The target is a DUF2635 domain-containing protein from Vibrio.

Target sequence: MNKAKTANAPKTELILAPNKGLLVRHPDGKPLSKEGEKVKRTAYWVRRLKDKSVIELEKLPEKKAVEAKTPTEDAKA

The binder is an antibody Fv, numbered sequentially along each chain rather than by an antibody convention.

Starting design: VH: QVQLVQSGAEVKKPGSSVKVSCKASGYIGTNDESHWVRQAPGQGLEWIGYIDPDFGGIEYNQKFKDKATITADESTNTAYMELSSLRSEDTAVYYCARGDTAMDYWGQGTLVTVSS VL: DIQMTQSPSTLSASVGDRVTITCSASSSVNILHWYQQKPGKAPKLLIYTTNKLASGVPARFSGSGSGTEFTLTISSLQPDDFATYYCHQDYYFPLTFGQGTKVEVK

Structure prediction before any mutation:
């Protein structure tokens, strides 16, 4: 195994979310997920980190859908 | 106004090294990437890499990773590229370039000639 | 690496002609620029991000395209437009240029 190459290899992916209050889009126009999204480490995304349009996350946040699962209480609206 | 001025032409022997400088004057915006691009005689453009001293990033085209070393001196607003172990196929004009969205500003080019 | 292939490699044209140069990418790219270069001079940015004119570039230049296919159009060729044109993808590392299209006097 090439540990030196792995330790020195550039990242190939980033986990990014828009910086607070910004709408950030992929180059094709689709919105970048507000919760965070895995993207390729491209020149485009590296520049969005530089200009602070996005922030880098360590990992994708877990959704809290499990905690809200099965609200069988049928609350009247 | 923005201007990139490169060091002068060099004639080198095979096996030697050369260091090309690129001094920027004026403000170039928020993107501090200093790119290096080469053009062999009669050939097209080839991207070597860039350095972004404020962000601390260096990117190389893997083709040139063992040939070129890109550095910068923020205090003088100068980027450098050193070419090592020169061979005749390294003969080219070497450009520096900068800009916010694309390479808006280019140096005048530095001809490096490698001959016996 | 993304290969950028221009067509034609050489184009003979007269002043007043409409000139179209195409650039094909080996995979979909999202950011493409066009540069003009005259002999003995550095390249000059013409079009950035597919279709936006760089500062000081005449309106006879335009760009279009998406995905893998892009075009540079000169609506009415002027004497100052005889040059070599390069497309450049600025999205994937390593950044890559097309091989160039030389526009010369017919």
């Amino acid at each position: 195994m090439n540990k030196a190459k792995t330790a020195n290899a550039p990242k190939t992916e980033l986990i990014l979310a828009p910086n607070k209050g910004l709408l950030v889009r992929h180059p094709d126009g689709k919105p970048l997920s507000k919760e965070g999204e895995k993207v390729k480490r491209t020149a485009y995304w590296v520049r969005r980190l530089k200009d602070k349009s996005v922030i880098e996350l360590e990992k994708l946040p877990e959704k809290k859908a499990v905690e809200a699962k099965t609200p069988t209480e049928d609350a009247k609206a | 106004q923005v201007q990139l001025v490169q060091s002068g032409a060099e004639v080198k022997k095979p096996g030697s090294s050369v260091k090309v400088s690129c001094k920027a004057s004026g403000y170039i915006g928020t993107n501090d990437e200093s790119h290096w691009v080469r053009q062999a005689p009669g050939q097209g453009l080839e991207w070597i890499g860039y350095i972004d001293p404020d962000f601390g990033g260096i990117e190389y085209n893997q083709k040139f990773k063992d040939k070129a070393t890109i550095t910068a001196d923020e205090s003088t607003n100068t980027a450098y590229m050193e070419l090592s172990s020169l061979r005749s196929e390294d003969t080219a004009v070497y450009y520096c370039a900068r800009g916010d969205t694309a390479m808006d500003y280019w140096g005048q080019g530095t001809l490096v000639t490698v001959s016996s | 690496d993304i290969q950028m292939t221009q067509s034609p490699s050489t184009l003979s044209a007269s002043v007043g002609d409409r000139v179209t140069i195409t650039c094909s990418a080996s995979s979909s790219v999202n950011i493409l620029h066009w540069y003009q270069q005259k002999p003995g001079k550095a390249p000059k940015l013409l079009i950035y991000t597919t279709n936006k004119l760089a500062s000081g570039v005449p309106a006879r230049f335009s760009g279009s395209g998406s995905g893998t296919e892009f075009t540079l159009t000169i609506s009415s060729l002027q004497p100052d437009d005889f040059a070599t044109y390069y497309c450049h993808q600025d999205y994937y590392f390593p950044l890559t240029f097309g091989q160039g299209t030389k526009v010369e006097v017919k």

The site centers on a target helix carrying Ala43, Tyr44, Val46, Arg47, Leu49 and Lys50. Lys40, Arg41 and Thr42 lead into it, and a loop bearing Pro27 and Asp28 lies alongside. At the start, the heavy chain mainly meets target Arg41, Arg47, Leu49 and Lys50, while the light chain covers Pro27 and much of the stretch from Lys40 to Arg47. Nothing here is measured in a lab: every structure and outcome is a computed prediction.

## Candidate 1

Does editing heavy-chain asparagine 31 to glycine and light-chain asparagine 30 to tyrosine reduce predicted affinity for the target?

No, it raises it. Heavy-chain Asn31 only grazes target Arg47, whereas Gly31 makes a backbone hydrogen bond to target Lys50, perhaps because glycine frees the loop to adjust. Light-chain Tyr30 rests against target Pro27 as the asparagine did, but offers an aromatic face, a common partner for proline. The credit cannot be divided, and both edits enter the working design.

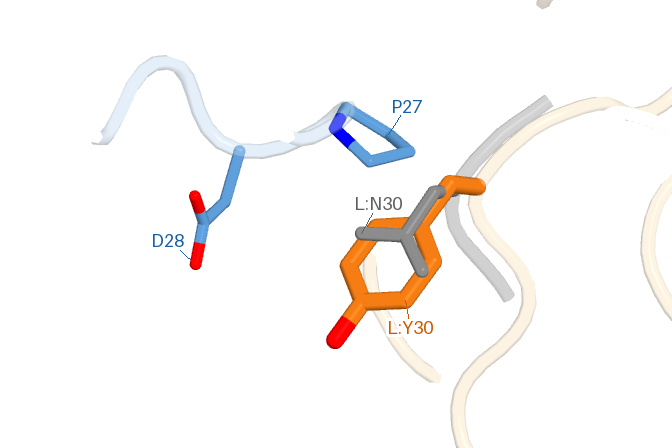
Light-chain asparagine 30 to tyrosine beside target Pro27 and Asp28, with the old side chain gray, the new one orange and target residues blue. Throughout, dashed lines are the polar contacts of just the one model drawn; some don't hold up in repeat predictions, and the text doesn't count them.

## Candidate 2

Is heavy-chain aspartate 32 to serine, together with light-chain tyrosine 30 to glutamate, predicted to be beneficial, detrimental or neutral?

Strongly detrimental. No reliable bound arrangement emerges. Heavy-chain Asp32 has no stable target contact, while light-chain Tyr30 lies against target Pro27. Glutamate removes that ring and may be repelled by neighboring target Asp28, although the serine could also contribute. Neither edit is kept.

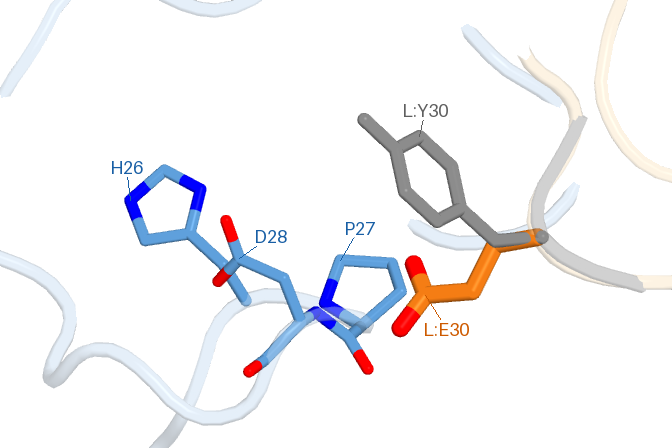
Light-chain tyrosine 30 to glutamate, overlaid on the earlier pose, near target His26, Pro27 and Asp28.

## Candidate 3

Do light-chain isoleucine 31 to methionine and tyrosine 92 to glutamine cost anything in predicted binding?

Yes, a great deal, and the antibody can no longer be placed with confidence. In the working design, Ile31 sits against target Tyr44 and Tyr92 against target Thr42. More flexible side chains may support these contacts poorly, but either edit could be responsible. Both are dropped.

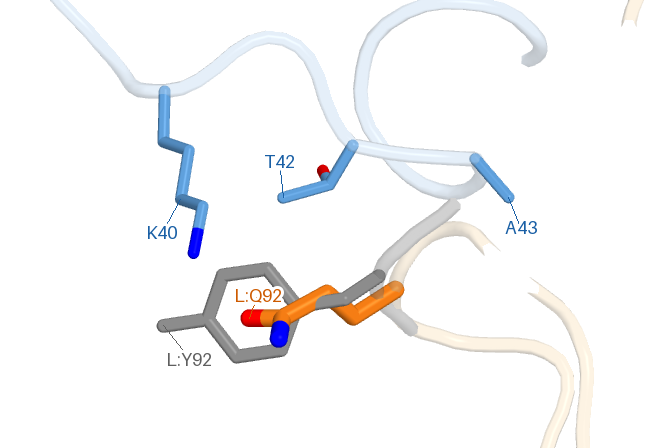
Light-chain tyrosine 92 to glutamine near target Lys40, Thr42 and Ala43.

## Candidate 4

Does heavy-chain tyrosine 50 to arginine reduce modelled affinity?

Yes, sharply. Tyr50 only brushes target Val46, but arginine brings a positive charge close to target Arg47, making repulsion the likely cause. Light-chain Phe93 also loses its contact with target Val46, and a new one between light-chain Tyr92 and target Lys40 does not compensate. Tyr50 stays.

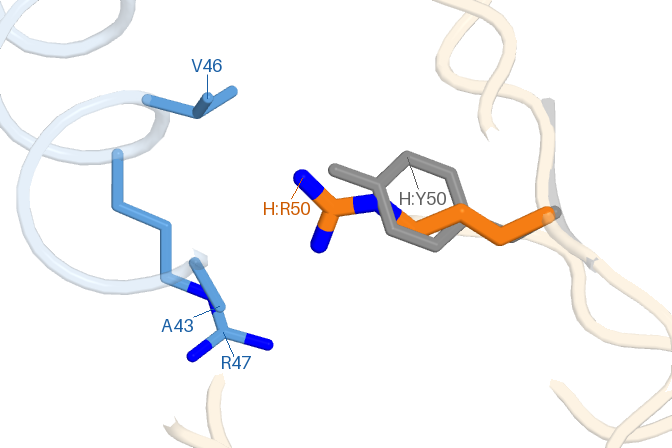
Heavy-chain tyrosine 50 to arginine, with the old binder overlaid on the new pose, near target Ala43, Val46 and Arg47.

## Candidate 5

Which describes the predicted effect of heavy-chain glycine 57 to isoleucine: beneficial, detrimental or neutral?

Neutral. Gly57 makes no lasting contact, and isoleucine reaches target Lys50. Meanwhile, heavy-chain Phe55 loses its hold on target Leu49, so the gain and loss may cancel. The working design is unchanged.

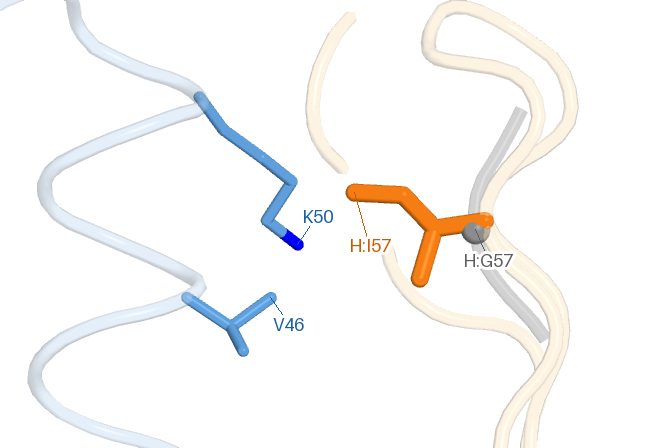
Heavy-chain glycine 57 to isoleucine near target Val46 and Lys50.

## Candidate 6

Is there a predicted binding cost to heavy-chain glutamate 33 to lysine plus tyrosine 50 to isoleucine?

Yes, a large one, leaving no dependable pose. Glu33 forms a salt bridge with target Arg47, and lysine would replace that attraction with like charges. This seems a larger disturbance than altering Tyr50's faint contact with target Val46, though the pair does not separate the two. Both edits are discarded.

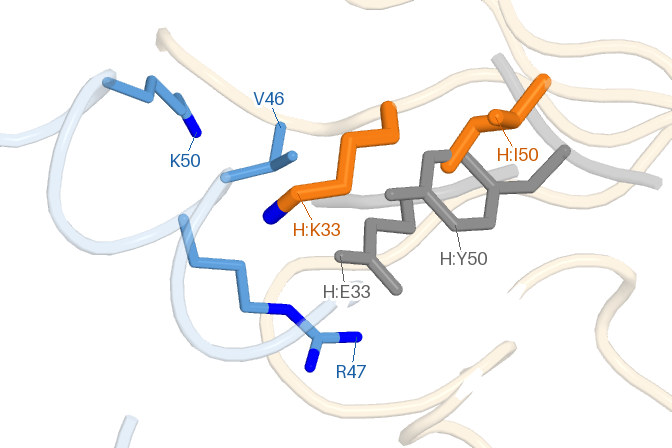
Heavy-chain glutamate 33 to lysine and tyrosine 50 to isoleucine near target Val46, Arg47 and Lys50.

## Candidate 7

Do heavy-chain glutamate 33 to glycine and light-chain isoleucine 31 to asparagine lower the expected affinity?

Yes, greatly, and the complex becomes uncertain. Glycine cannot form the salt bridge to target Arg47, and asparagine puts a polar amide where isoleucine meets target Tyr44. Either loss could matter, even without any added repulsion. Neither edit carries forward.

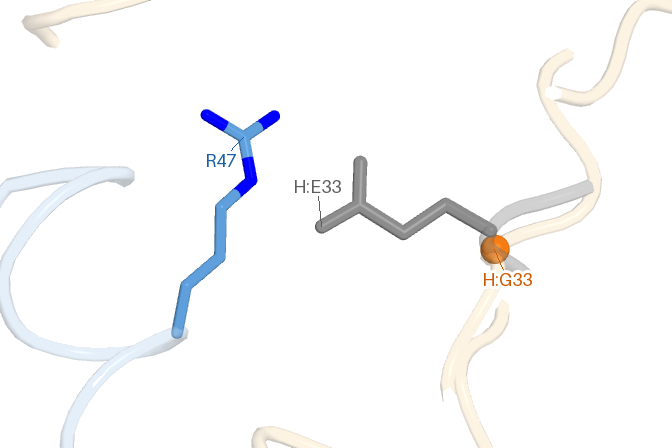
Heavy-chain glutamate 33 to glycine, overlaid on the earlier pose, near target Arg47.

## Candidate 8

Are heavy-chain phenylalanine 55 to tyrosine and glycine 57 to methionine, taken together, beneficial, detrimental or neutral?

Detrimental, by prediction. Phe55 lies against target Leu49 and Lys50. Tyrosine keeps the Lys50 contact and hydrogen-bonds to its backbone, but gives up Leu49. Met57 adds contacts with target Val46 and Lys50 where glycine has none. The lost hydrophobic contact may outweigh these additions, though neither edit is isolated. The pair is set aside.

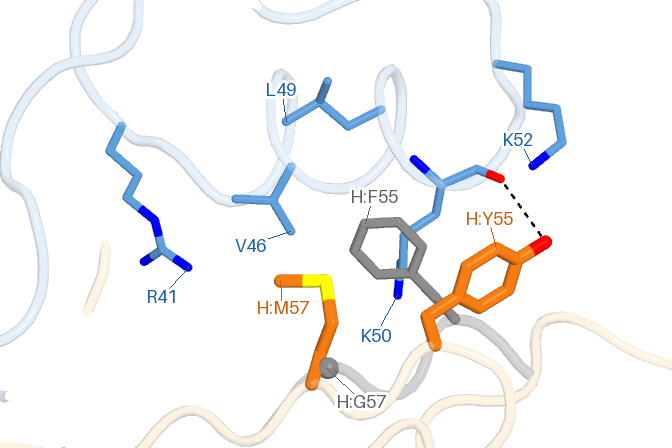
Heavy-chain phenylalanine 55 to tyrosine and glycine 57 to methionine near target Val46, Leu49 and Lys50.

## Candidate 9

Does light-chain tyrosine 92 to aspartate cost anything in binding?

No, it gains predicted binding. Tyr92 rests on target Thr42. Aspartate retains that contact, also settles against target Lys40, and forms a salt bridge with it. Next door, light-chain Tyr91 gains a backbone-to-backbone hydrogen bond with target Tyr44. Matching the lysine's charge probably drives the gain, perhaps seating the loop better too. Asp92 joins the working design.

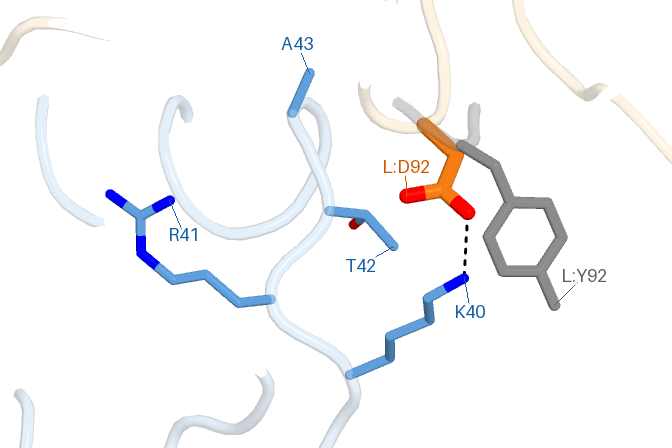
Light-chain tyrosine 92 to aspartate near target Lys40, Arg41, Thr42 and Ala43.

## Candidate 10

Does heavy-chain serine 34 to threonine reduce computed affinity?

Yes, severely, and no trustworthy pose remains. Ser34 has no consistent contact with the target, so the contacts do not explain this. The extra methyl group might disturb the packing that positions heavy-chain Glu33. Serine stays.

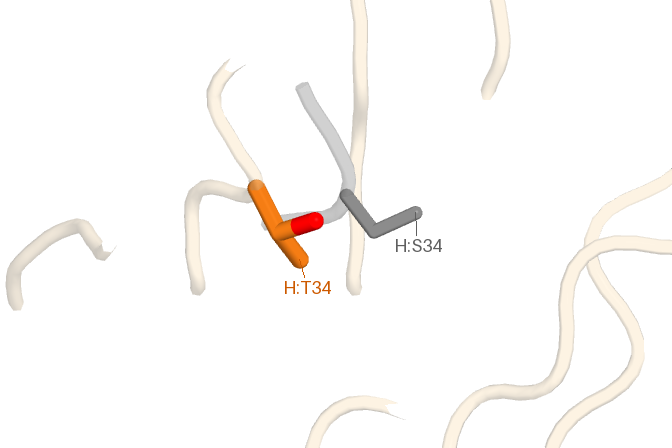
Heavy-chain serine 34 to threonine, with no target residue close enough to draw.

## Candidate 11

Is light-chain tyrosine 91 to phenylalanine expected to be beneficial, detrimental or neutral?

Neutral. Both rings lie against target Pro27 and Tyr44, and both residues make backbone-to-backbone hydrogen bonds with target Ala43 and Tyr44. The hydroxyl therefore appears dispensable. With nothing gained, the working design keeps tyrosine.

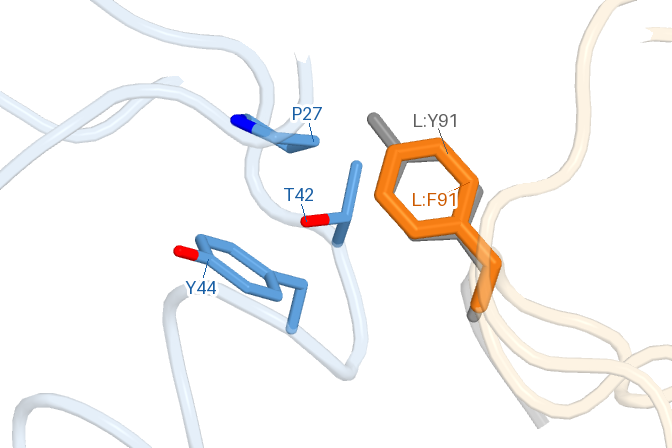
Light-chain tyrosine 91 to phenylalanine near target Pro27, Thr42 and Tyr44.

## Candidate 12

Does pairing heavy-chain aspartate 104 to glutamate with light-chain tyrosine 91 to phenylalanine cost any binding?

No, predicted binding holds. Neither acid at heavy-chain position 104 steadily engages the target, and phenylalanine again preserves the ring contacts and backbone bonds of light-chain Tyr91. Neither edit is adopted.

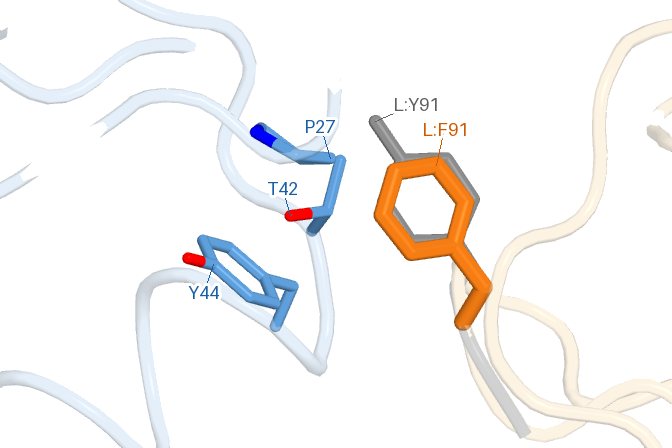
Light-chain tyrosine 91 to phenylalanine in this candidate, beside target Pro27, Thr42 and Tyr44.

## Candidate 13

Do light-chain tyrosine 91 to phenylalanine and leucine 95 to phenylalanine reduce predicted affinity?

No, they leave it about as it is. Position 91 keeps its contacts. Leu95 just skims target Ala43 and Arg47, whereas the larger Phe95 presses against Ala43. However, the pose shifts and light-chain Asp92 loses its packing against target Lys40, possibly offsetting that gain. The working design stands.

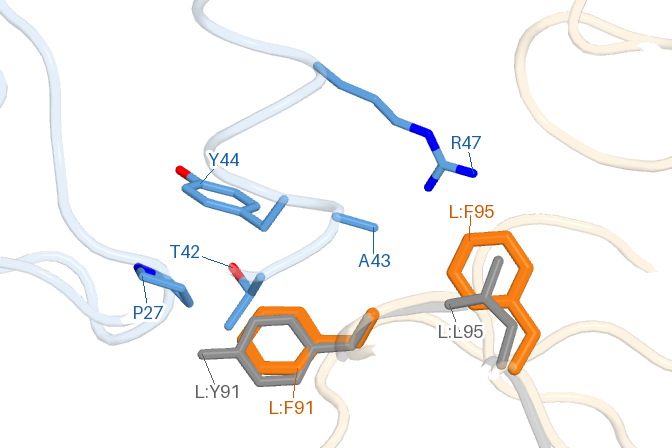
Light-chain tyrosine 91 and leucine 95, each to phenylalanine, near target Pro27, Ala43, Tyr44 and Arg47.

## Candidate 14

Which word fits light-chain phenylalanine 93 to threonine with leucine 95 to tryptophan: beneficial, detrimental or neutral?

Detrimental, with a large predicted loss and no convincing placement on the target. Phe93 spans target Thr42, Ala43 and Val46, a patch that threonine is probably too small to cover. Tryptophan may also crowd target Ala43 and Arg47, which Leu95 only just reaches. Both edits are rejected.

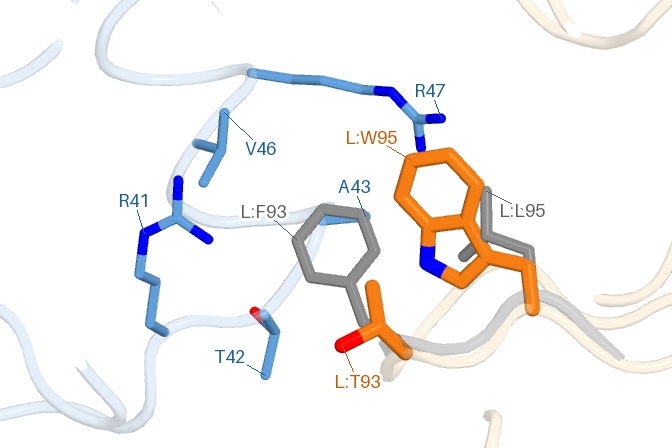
Light-chain phenylalanine 93 to threonine and leucine 95 to tryptophan, overlaid on the earlier pose, near target Thr42, Ala43, Val46 and Arg47.

## Candidate 15

Does light-chain leucine 32 to alanine carry a cost in modelled binding?

Yes, much is lost. Neither side chain has a regular target contact, yet the pose shifts. Light-chain Asp90 comes to lie against target Arg47 but loses its backbone hydrogen bond to it. Leucine plausibly supports the binding loops from within, and it is retained.

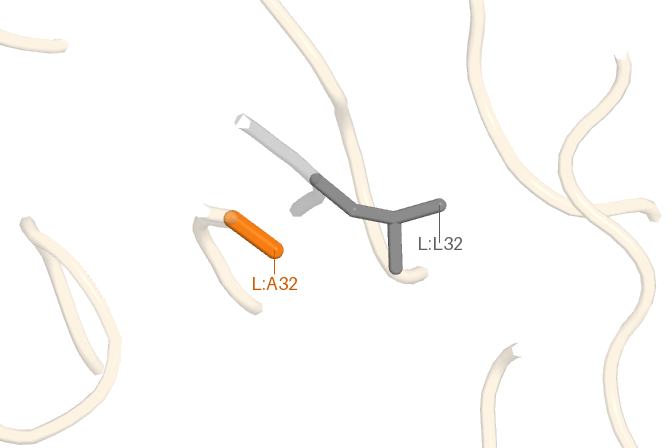
Light-chain leucine 32 to alanine, with no target residue near enough to show.

## Candidate 16

Does light-chain leucine 95 to phenylalanine, on its own, reduce affinity?

No, predicted affinity stays about level. Glancing contacts with target Ala43 and Arg47 again become a firmer one with Ala43, while light-chain Asp92 stops packing against target Lys40. Phe95 alone is thus enough to produce this apparent trade. It is not kept.

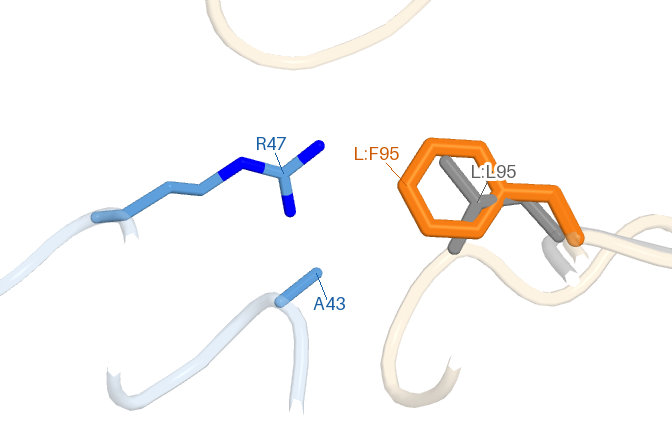
Light-chain leucine 95 to phenylalanine near target Ala43 and Arg47.

## Candidate 17

Is heavy-chain phenylalanine 55 to methionine, with light-chain tyrosine 30 to aspartate, predicted to be beneficial, detrimental or neutral?

Highly detrimental. Met55 keeps target Lys50 but loses Leu49. Asp30 still touches target Pro27, but replaces a ring with an acid near target Asp28. The pose shifts, and a backbone hydrogen bond from heavy-chain Gly31 to target Lys50 reappears without rescuing it. Lost hydrophobic contact and charge repulsion are both plausible causes. Neither edit survives.

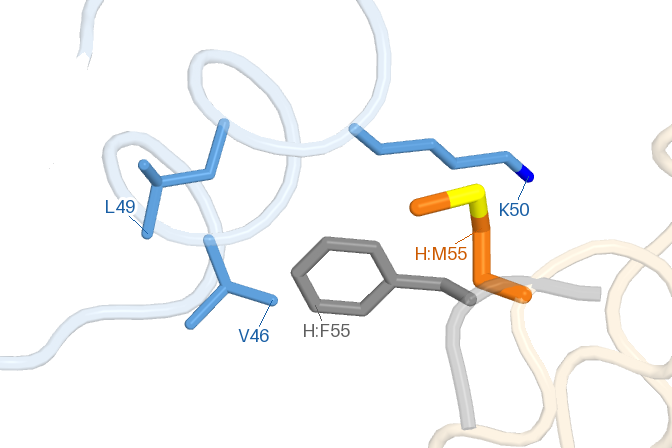
Heavy-chain phenylalanine 55 to methionine near target Val46, Leu49 and Lys50.

## Candidate 18

Do heavy-chain glycine 57 to methionine and light-chain phenylalanine 93 to tyrosine cost anything in binding?

No, predicted binding improves. Met57 reaches target Val46 and Lys50, which glycine does not. Tyr93 keeps phenylalanine's contacts with target Thr42 and Ala43 but releases Val46, so that residue passes from the light chain to the heavy chain. Unlike candidate 8, this one combines Met57 with heavy-chain Phe55 still on target Leu49, which may explain the difference. Neither edit is tested alone, and both are kept.

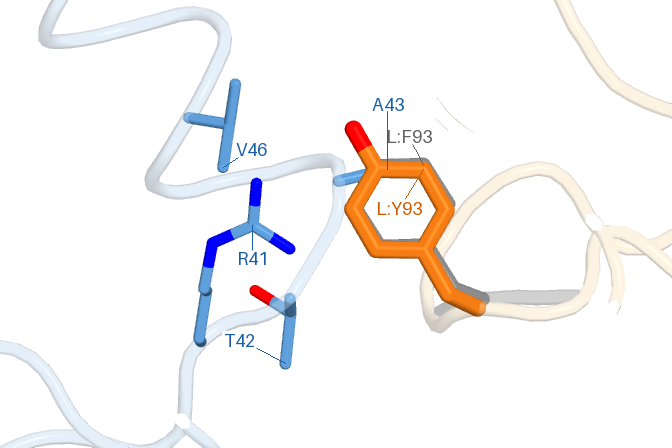
Light-chain phenylalanine 93 to tyrosine near target Arg41, Thr42, Ala43 and Val46.

## What this target wants

Candidate 18 is the best design overall, predicted to be far better than the start, with moderate confidence in its interface. It carries heavy-chain Gly31 and Met57 and light-chain Tyr30, Asp92 and Tyr93.

Final design: VH: QVQLVQSGAEVKKPGSSVKVSCKASGYIGTGDESHWVRQAPGQGLEWIGYIDPDFGMIEYNQKFKDKATITADESTNTAYMELSSLRSEDTAVYYCARGDTAMDYWGQGTLVTVSS VL: DIQMTQSPSTLSASVGDRVTITCSASSSVYILHWYQQKPGKAPKLLIYTTNKLASGVPARFSGSGSGTEFTLTISSLQPDDFATYYCHQDYDYPLTFGQGTKVEVK

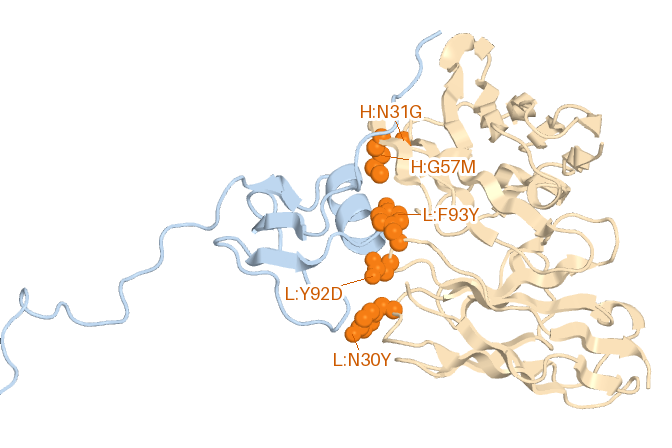
The whole final complex, with the target pale blue, the binder pale orange and side chains that differ from the start as orange spheres.

The predictions favor acids facing the target's basic residues. Heavy-chain Glu33 pairs with target Arg47 and Lys50, heavy-chain Asp52 with Lys50, and heavy-chain Glu59 with Arg41, while heavy-chain Tyr50 hydrogen-bonds to Lys50. Light-chain Asp90 pairs with target Arg47, and light-chain Asp92, the only edit to help on its own, with Lys40.

Around these charges, they favor aromatic and hydrophobic side chains. Heavy-chain Phe55 covers target Leu49 and Lys50, with heavy-chain Met57 on Val46 and Lys50. Light-chain rings at positions 30, 91 and 93 cover target Pro27, Thr42, Ala43 and Tyr44, and either tyrosine or phenylalanine serves at 91.

The predictions argue against positive charge near target Arg47 and against disturbing heavy-chain Ser34 or light-chain Leu32, although neither steadily touches the target. With less certainty, because the edits come in pairs, they also discourage acids at light-chain position 30, a small residue at light-chain position 93, and replacing heavy-chain Glu33, heavy-chain Phe55 or light-chain Ile31.